Designing a Minibinder for an NFACT RNA-Binding Domain

A histidine sits on a strand at this target's binding site, near a serine-rich loop and a stretch rich in threonine and isoleucine. The target is an NFACT RNA-binding domain-containing protein from a viral metagenome, and the binder has 70 residues. All structures and binding effects here are computed, not measured.

Target sequence: MSYKTEIKCIRGQNIIFYIGKCAAGNFDIIDLAEENDIWFHISNESSAHVIASIPENTDKKELKYIIKQGAILCKQHSRYKTSKQSTTIVFTKVKHVTKTTIPGTVIISEEKVVHI

Starting binder: LVELAQRLAARRGFRIIQDPPGLSDLERAENAFRAAEEYVNEQGMPTAEVERELREIRRILRAARAAMSQ

A model of the two together, with the target as the first chain:
């Protein structure tokens, strides 16, 4: 399949994560996401895209836990999965991710980082 | 070479993420440039200064491509 789906229970709520397995899959998960879902990528190299599906009633505290889990998944599906060293993960809302006509290439803005 | 488009993008508040593996450095630079140009045009950013920056990057990439034909 071009992407995987993982479900994680976070603070009593099931959160769906989509993980791209190739360039086409990375684009596919952007298409099925909503504007306020969170997109994740390794900061400075090619990697799988991860998208966390964000429930409507998610407050900032809940979002913080979801972002941490999404970043962990992004690292787990990268060349850094077994690294003990901190890995920098960029994230932003899907509304700030723009697909281009060049397969596998997106434009992002408003990105933030987390280290795991 | 790929830094040319990334530097323009950074000055304009966006970042180019490229995941297609197996491309040469020149191909990656050309693709990054096309992505930046497309985005700038779609977002209504093409001031005279941005257009000048795009023309300069295009000139450099064309020269690099020509040199590889040698």
């Amino acid at each position: 399949m071009s992407y995987k789906t993982e479900i994680k229970c976070i603070r009593g709520q099931n959160i769906i994560f989509y993980i791209g397995k190739c360039a086409a899959g990375n684009f596919d998960i952007i298409d099925l996401a909503e504007e306020n879902d969170i997109w994740f990528h390794i900061s400075n190299e090619s990697s799988a895209h991860v998208i966390a599906s964000i429930p409507e009633n998610t407050d900032k505290k809940e979002l913080k836990y979801i972002i941490k889990q999404g970043a962990i998944l992004c690292k787990q599906h990268s060349r850094y999965k077994t690294s003990k060293q901190s890995t920098t993960i960029v994230f932003t809302k899907v509304k700030h991710v723009t697909k281009t006509t060049i397969p596998g290439t997106v434009i992002i803005s408003e990105e933030k980082v987390v280290h795991i | 070479l790929v830094e040319l488009a990334q530097r323009l993008a950074a000055r304009r508040g966006f970042r180019i993420i490229q995941d297609p593996p197996g491309l040469s450095d020149l191909e990656r630079a050309e693709n990054a440039f096309r992505a930046a140009e497309e985005y700038v045009n779609e977002q209504g950013m093409p001031t005279a200064e941005v257009e000048r920056e795009l023309r300069e990057i295009r000139r450099i990439l064309r020269a690099a491509r020509a040199a590889m034909s040698q």

Mutated residues belong to the binder, and the partners they touch belong to the target. Each variant is built on the current lead, initially the starting binder, and compared with it.

1. Problem: Loop residue Asp19 hydrogen-bonds to target His41, Ser46 and His49 and the backbones of Ser47 and Gly104. On the second helix, Glu38 hydrogen-bonds to Thr101, and Tyr39 rests on Thr98 and Ile107. Could you tell me whether Asp19 to Asn, Glu38 to Arg and Tyr39 to Ala together gain or lose affinity? Solution: They lose a great deal of predicted affinity, and no reliable complex emerges. Two negative charges and an aromatic ring disappear at once, so the blame cannot be divided.

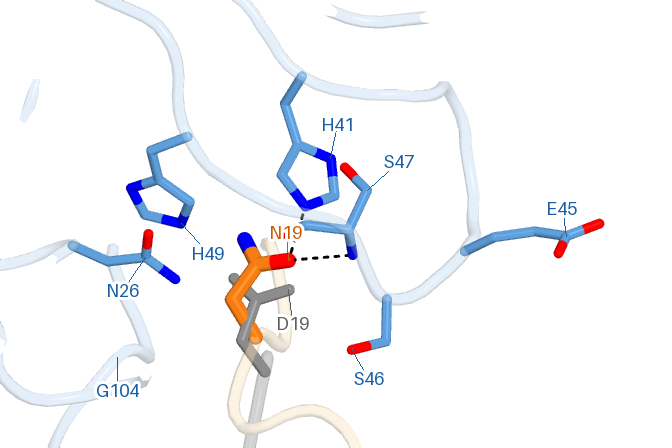
Asp19 to Asn near target His41, Ser46 and His49, with the old side chain gray, the new one orange and target residues blue. Dashes in these pictures mark polar contacts in a single prediction; the text counts only contacts that most of the models share.

2. Problem: Strand residue Arg15 pairs its backbone with target Ile108, Gln18 grazes Ser46, Gly104 and Thr105, and Glu38 lies against Thr100 and Thr101. Following Arg15 to Trp, Gln18 to Asn and Glu38 to Lys, how does binding compare? Solution: Predicted binding is far worse, with no dependable placement. Lysine cannot accept hydrogen bonds as glutamate does, though tryptophan's bulk may also interfere.

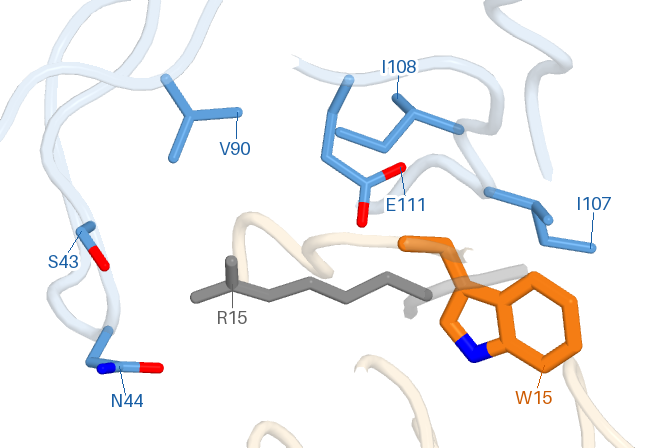
Arg15 to Trp near target Ser43, Asn44 and Ile108.

3. Problem: Loop residue Phe14 leans on target Ile107, and Asp19 bonds to both histidines. Would Phe14 to Tyr with Asp19 to Thr make binding worse or better? Solution: Far worse, by prediction, and the binder's position becomes uncertain. Neutral, branched threonine probably cannot replace the carboxylate, while the tyrosine's effect remains unknown.

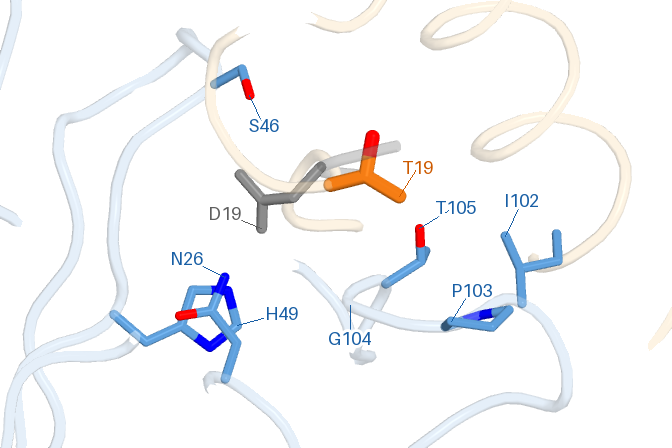
Asp19 to Thr near target Ser46, His49 and Gly104.

4. Problem: Strand residue Ile16 meets target Ile107, Asp19 holds its polar network, and helix residue Arg34 brushes Ile102. Do Ile16 to Leu, Asp19 to Asn and Arg34 to Met enhance affinity? Solution: No, predicted affinity is greatly diminished, and no credible complex forms. Asparagine keeps aspartate's size but not its charge, which may matter beside histidines.

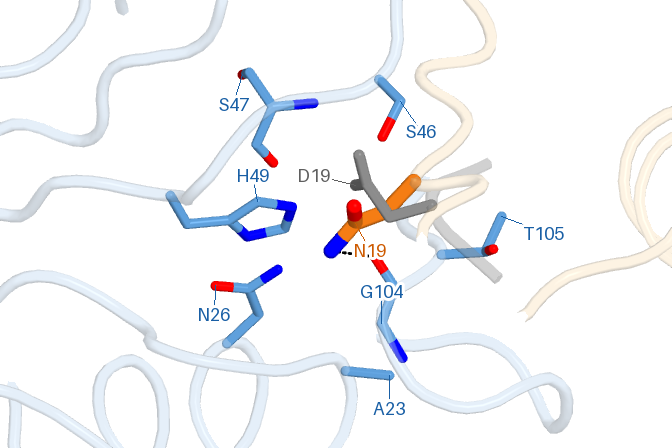
Asp19 to Asn near target Asn26, Ser46 and His49.

5. Problem: Imagine Asp19 to Gln, Pro20 to Leu and Glu38 to Ala. The old residues contact the target's histidines, Gly104 and Thr101, respectively. How would affinity compare? Solution: Predicted affinity is lower. Gln19 bonds to Asn26, His41 and the Ser47 backbone but misses Ser46 and His49. Leu20 reaches Ile102, Ala38 has no lasting partner, and binder Ile16 leaves Ile107. The new contacts apparently cannot repay these losses.

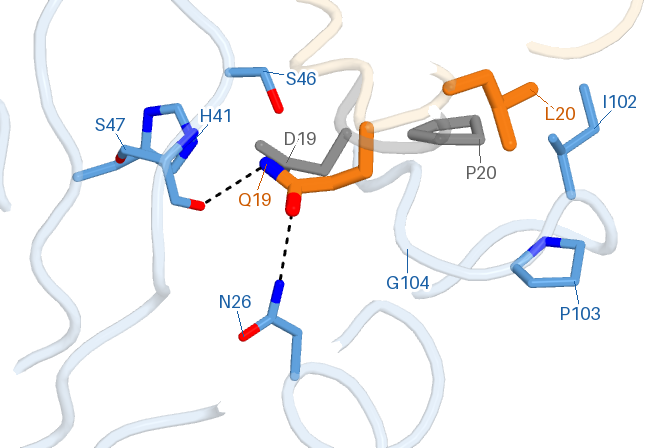
Asp19 to Gln and Pro20 to Leu near target Asn26, His41 and Ile102.

6. Problem: Gln18 skims target Thr105, Asp19 engages His41 and His49, and Glu38 bonds to Thr101. Do Gln18 to Thr, Asp19 to Gln and Glu38 to Leu gain or lose affinity? Solution: They lose heavily in the prediction, leaving no trustworthy arrangement. Leucine offers no hydrogen-bonding side chain, so two polar attachments may weaken together.

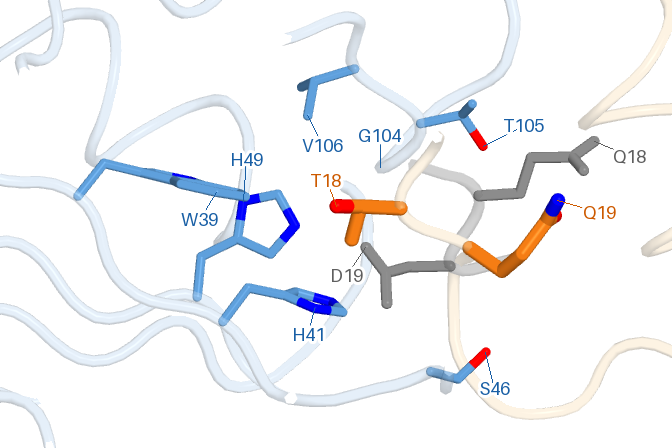
Asp19 to Gln and Gln18 to Thr near target His41, Ser46 and Thr105.

7. Problem: Ile16 touches target Ile107, while helix residues Asn31 and Glu38 touch Ile102 and Thr101, respectively. After Ile16 to Tyr, Asn31 to Ser and Glu38 to Ala, how does binding compare? Solution: Modelled binding is much worse, with no settled position. Tyrosine may crowd the strand while the smaller helix residues give up contact.

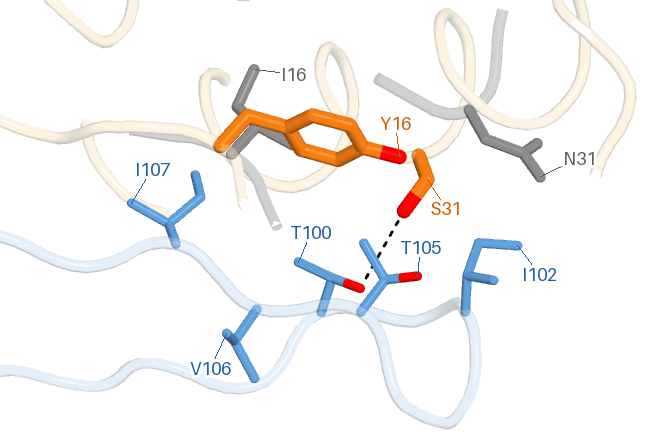
Ile16 to Tyr and Asn31 to Ser near target Ile102 and Ile107.

8. Problem: Binder Asn41, on the second helix, has no lasting target partner. Would Asn41 to Tyr make binding worse or better? Solution: Far worse, as computed, and no convincing complex appears. The contacts do not explain this, though a bulky ring could disturb the binder's own fold.

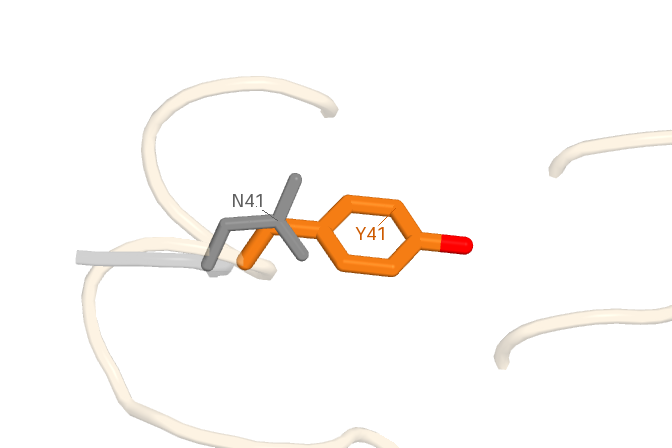
Asn41 to Tyr, with no target residue close enough to draw.

9. Problem: Asp19 bonds to target His41, Ser46 and His49, and helix residue Ala35 lightly touches Thr100, Ile102, Thr105 and Ile107. Does Asp19 to Glu with Ala35 to Gly enhance affinity? Solution: No, predicted affinity falls sharply, and placement is unreliable. Glutamate keeps the charge but may overreach, and glycine may loosen the helix.

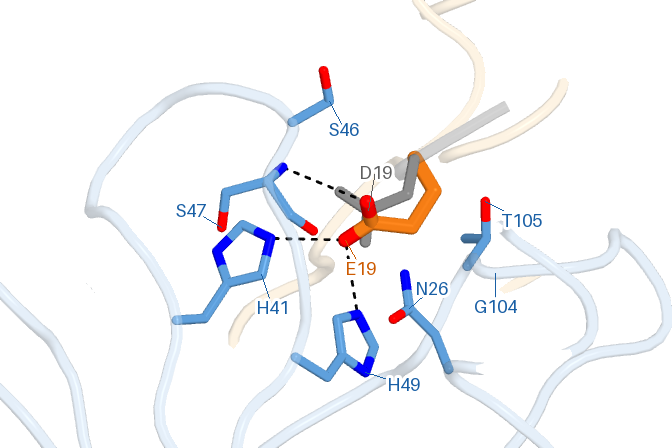
Asp19 to Glu near target His41, Ser46 and His49.

10. Problem: Imagine Ala5 to Val in the first helix and Glu42 to Ala in the second. Neither old residue keeps contact with the target. How would affinity compare? Solution: Predicted affinity is higher, and this variant becomes the current lead. Neither new residue engages the target, so any benefit is probably indirect, perhaps through better packing within the binder.

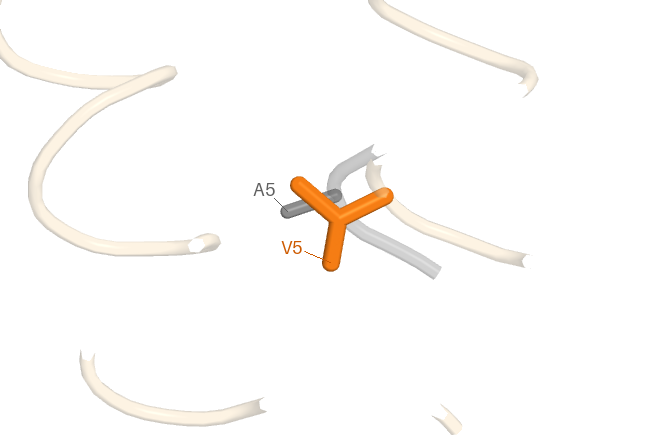
Ala5 to Val, with no target residue close enough to draw.

11. Problem: Asp19 still bridges target His41, Ser46 and His49. Can you say whether Asp19 to Leu alone gains or loses affinity? Solution: It loses much of its predicted affinity. Leu19 only grazes Ser46 and Thr105. Binder Gln18 takes over bonds to His41 and the Ser47 backbone, and Glu38 stops packing against Thr101. This lone mutation shows that position 19 matters, probably because a hydrocarbon cannot satisfy its polar partners.

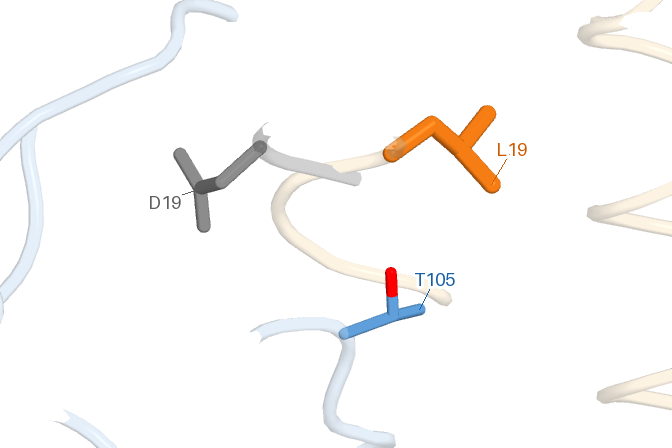
Asp19 to Leu near target Thr105, with the old binder laid onto the new pose.

12. Problem: In the current lead, loop residue Pro20 only skims target Pro103 and Gly104. Following Pro20 to Gln, how does binding compare? Solution: Predicted binding is better, and Gln20 is carried forward. It settles against Pro103, suggesting that a longer side chain or a less constrained backbone suits this loop.

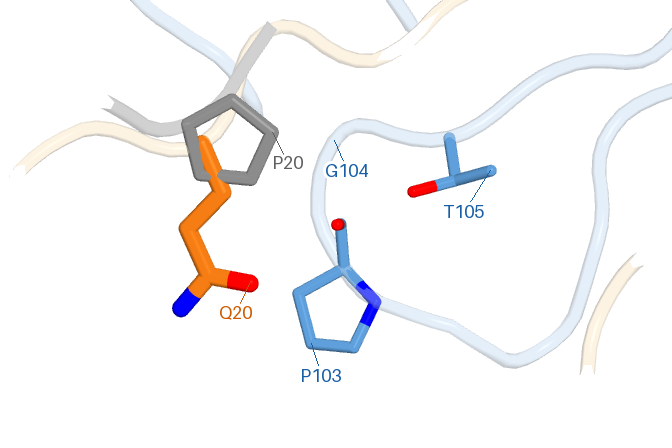
Pro20 to Gln near target Pro103 and Gly104.

13. Problem: Gln20 lies on target Pro103, and Tyr39 on Thr98 and Ile107. Would Gln20 to Tyr with Tyr39 to Phe make binding worse or better? Solution: Neither, by prediction, so the current lead stays. Both rings keep those contacts, although binder Arg15 loses a hydrogen bond to Ser43. The hydroxyl of Tyr39 appears dispensable.

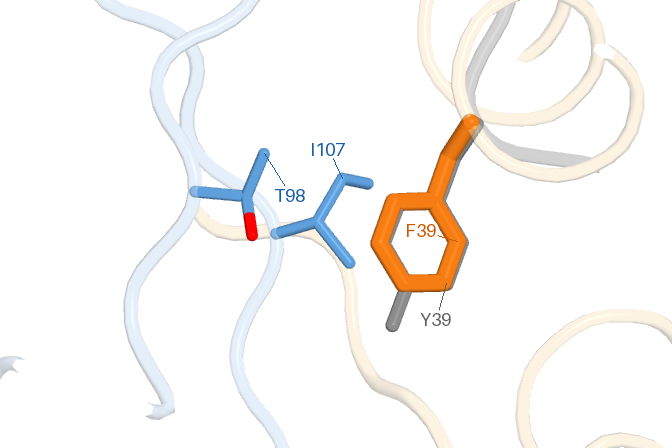
Tyr39 to Phe near target Thr98 and Ile107.

14. Problem: Ile16 rests against target Ile107, and Arg34 now rests against Ile102. Does Ile16 to Leu with Arg34 to Asn enhance affinity? Solution: No, predicted affinity is diminished. Both contacts persist, so they do not explain the drop. Leucine may suit the strand less well, or asparagine the helix.

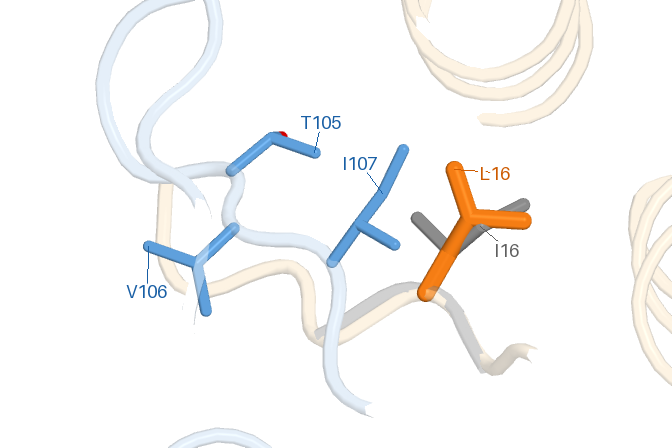
Ile16 to Leu near target Val106 and Ile107.

15. Problem: Imagine Gln20 to Glu, Phe33 to Leu and Ser69 to Arg. Gln20 touches target Pro103, while the other two, both in helices, lack steady partners. How would affinity compare? Solution: Predicted affinity is roughly unchanged, and the mutations are not kept. Glu20 still meets Pro103, and the others stay off the interface. Position 20 seems to tolerate varied chemistry.

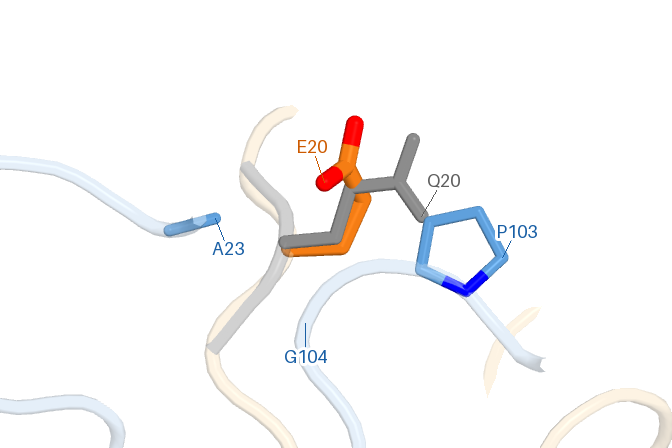
Gln20 to Glu near target Pro103 and Gly104.

16. Problem: Arg15 now bonds to target Ser43 and Asn44 as well as the Ile108 backbone, and Asp19 holds both histidines. Do Arg15 to His and Asp19 to Ser gain or lose affinity? Solution: The predicted loss is large. His15 keeps the backbone pairing but drops Ser43 and Asn44. Ser19 bonds to Asn26 and His49 but not His41, and binder Gln20 leaves Pro103. Both replacements may be too short to reach the old partners.

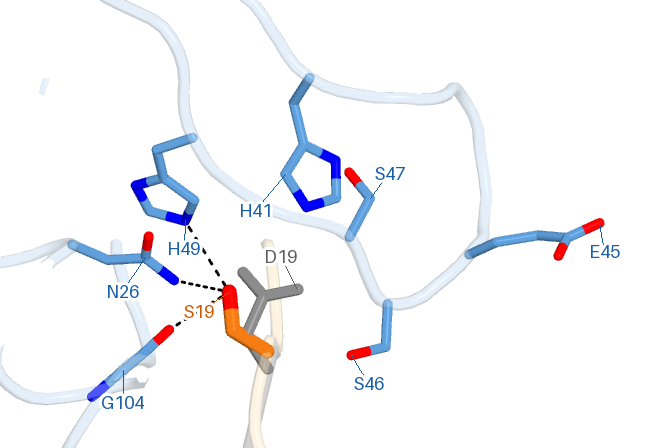
Asp19 to Ser near target Asn26, His41 and His49.

17. Problem: Loop residue Gly13 brushes target Ile108 and Ser109, and Phe14 leans on Ile107. After Gly13 to Ser and Phe14 to Leu, how does binding compare? Solution: Modelled binding is worse. Both keep their partners and binder Arg15 gains packing against Ile108, but Ile16 loses Ile107. Removing glycine's flexibility or the broad ring may shift the strand.

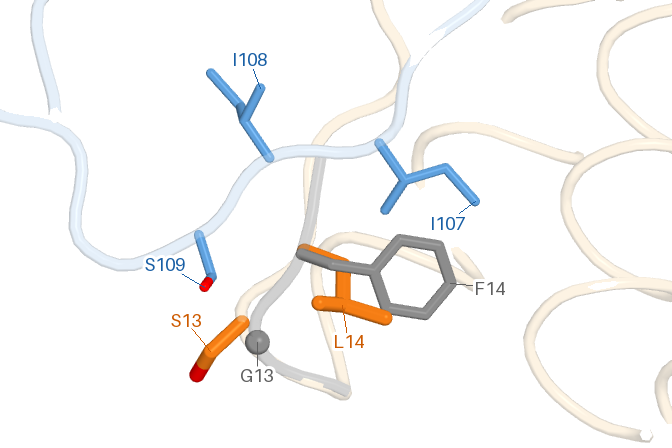
Phe14 to Leu and Gly13 to Ser near target Ile107, Ile108 and Ser109.

18. Problem: Gly13 skims target Ile108 and Ser109, Asp19 engages the histidines, and Tyr39 covers Thr98 and Ile107. Would Gly13 to His, Asp19 to His and Tyr39 to Met make binding worse or better? Solution: Far worse, as computed. His13 only grazes Ser109, His19 keeps Ser46 but loses both histidines, and Met39 misses Thr98. Binder Gln20, Asn31 and Glu38 also shed packing contacts, suggesting a wider loosening.

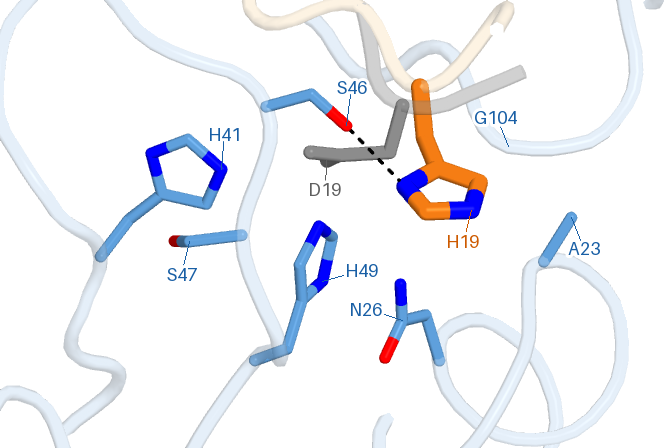
Asp19 to His near target Ala23, His41 and Ser46.

19. Problem: Binder Pro46, in a loop, and Arg62 and Met68, in the third helix, have no steady target partners. Do Pro46 to Ala, Arg62 to Glu and Met68 to Glu enhance affinity? Solution: Yes, predicted affinity is enhanced, and all three are kept. None engages the target, so contacts offer no explanation. The added negative charge might complement this lysine-rich target.

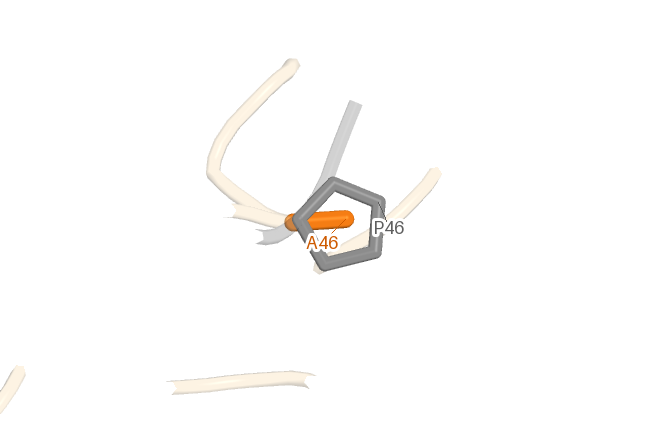
Pro46 to Ala, with no target residue close enough to draw.

The best design overall carries Ala5 to Val, Pro20 to Gln, Glu42 to Ala, Pro46 to Ala, Arg62 to Glu and Met68 to Glu. It is predicted to bind far better than the start, with a confidently modelled interface.

Final binder: LVELVQRLAARRGFRIIQDQPGLSDLERAENAFRAAEEYVNAQGMATAEVERELREIRRILEAARAAESQ

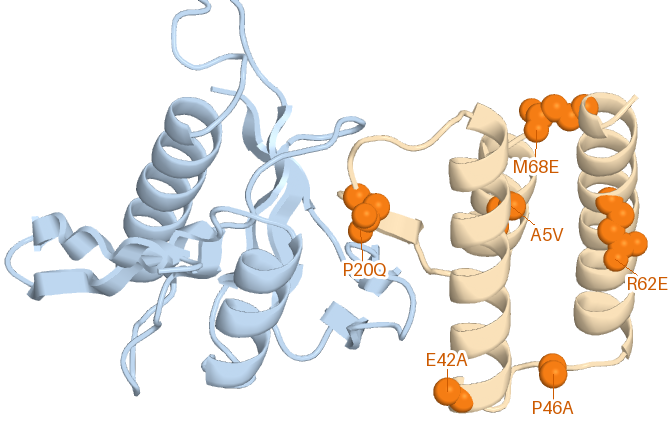
The final complex, with the target pale blue, the binder pale orange and side chains that differ from the start as orange spheres.

The predictions favor aspartate at binder position 19, where a short carboxylate reaches target His41, Ser46 and His49. They favor keeping the strand in which Arg15 and Ile17 pair with the backbones of target Ile108 and Val106. Ile17, never varied, also packs against target Trp39 and His41, while hydrophobic Phe14 and Ile16 cover target Ile107.

On the second helix, the favored design keeps Glu38 as a hydrogen-bond acceptor for target Thr101, an aromatic ring at position 39 over Thr98 and Ile107, and Asn31 and Arg34 against Ile102, though none was mutated alone. Position 20 does better with glutamine than proline and appears to accept tyrosine or glutamate.

The predictions argue against replacing Asp19 or putting tyrosine at binder position 41, and they advise caution with Gly13 through Ile16 and with Glu38. Positions away from the interface are worth exploring, since they can move predicted binding in either direction.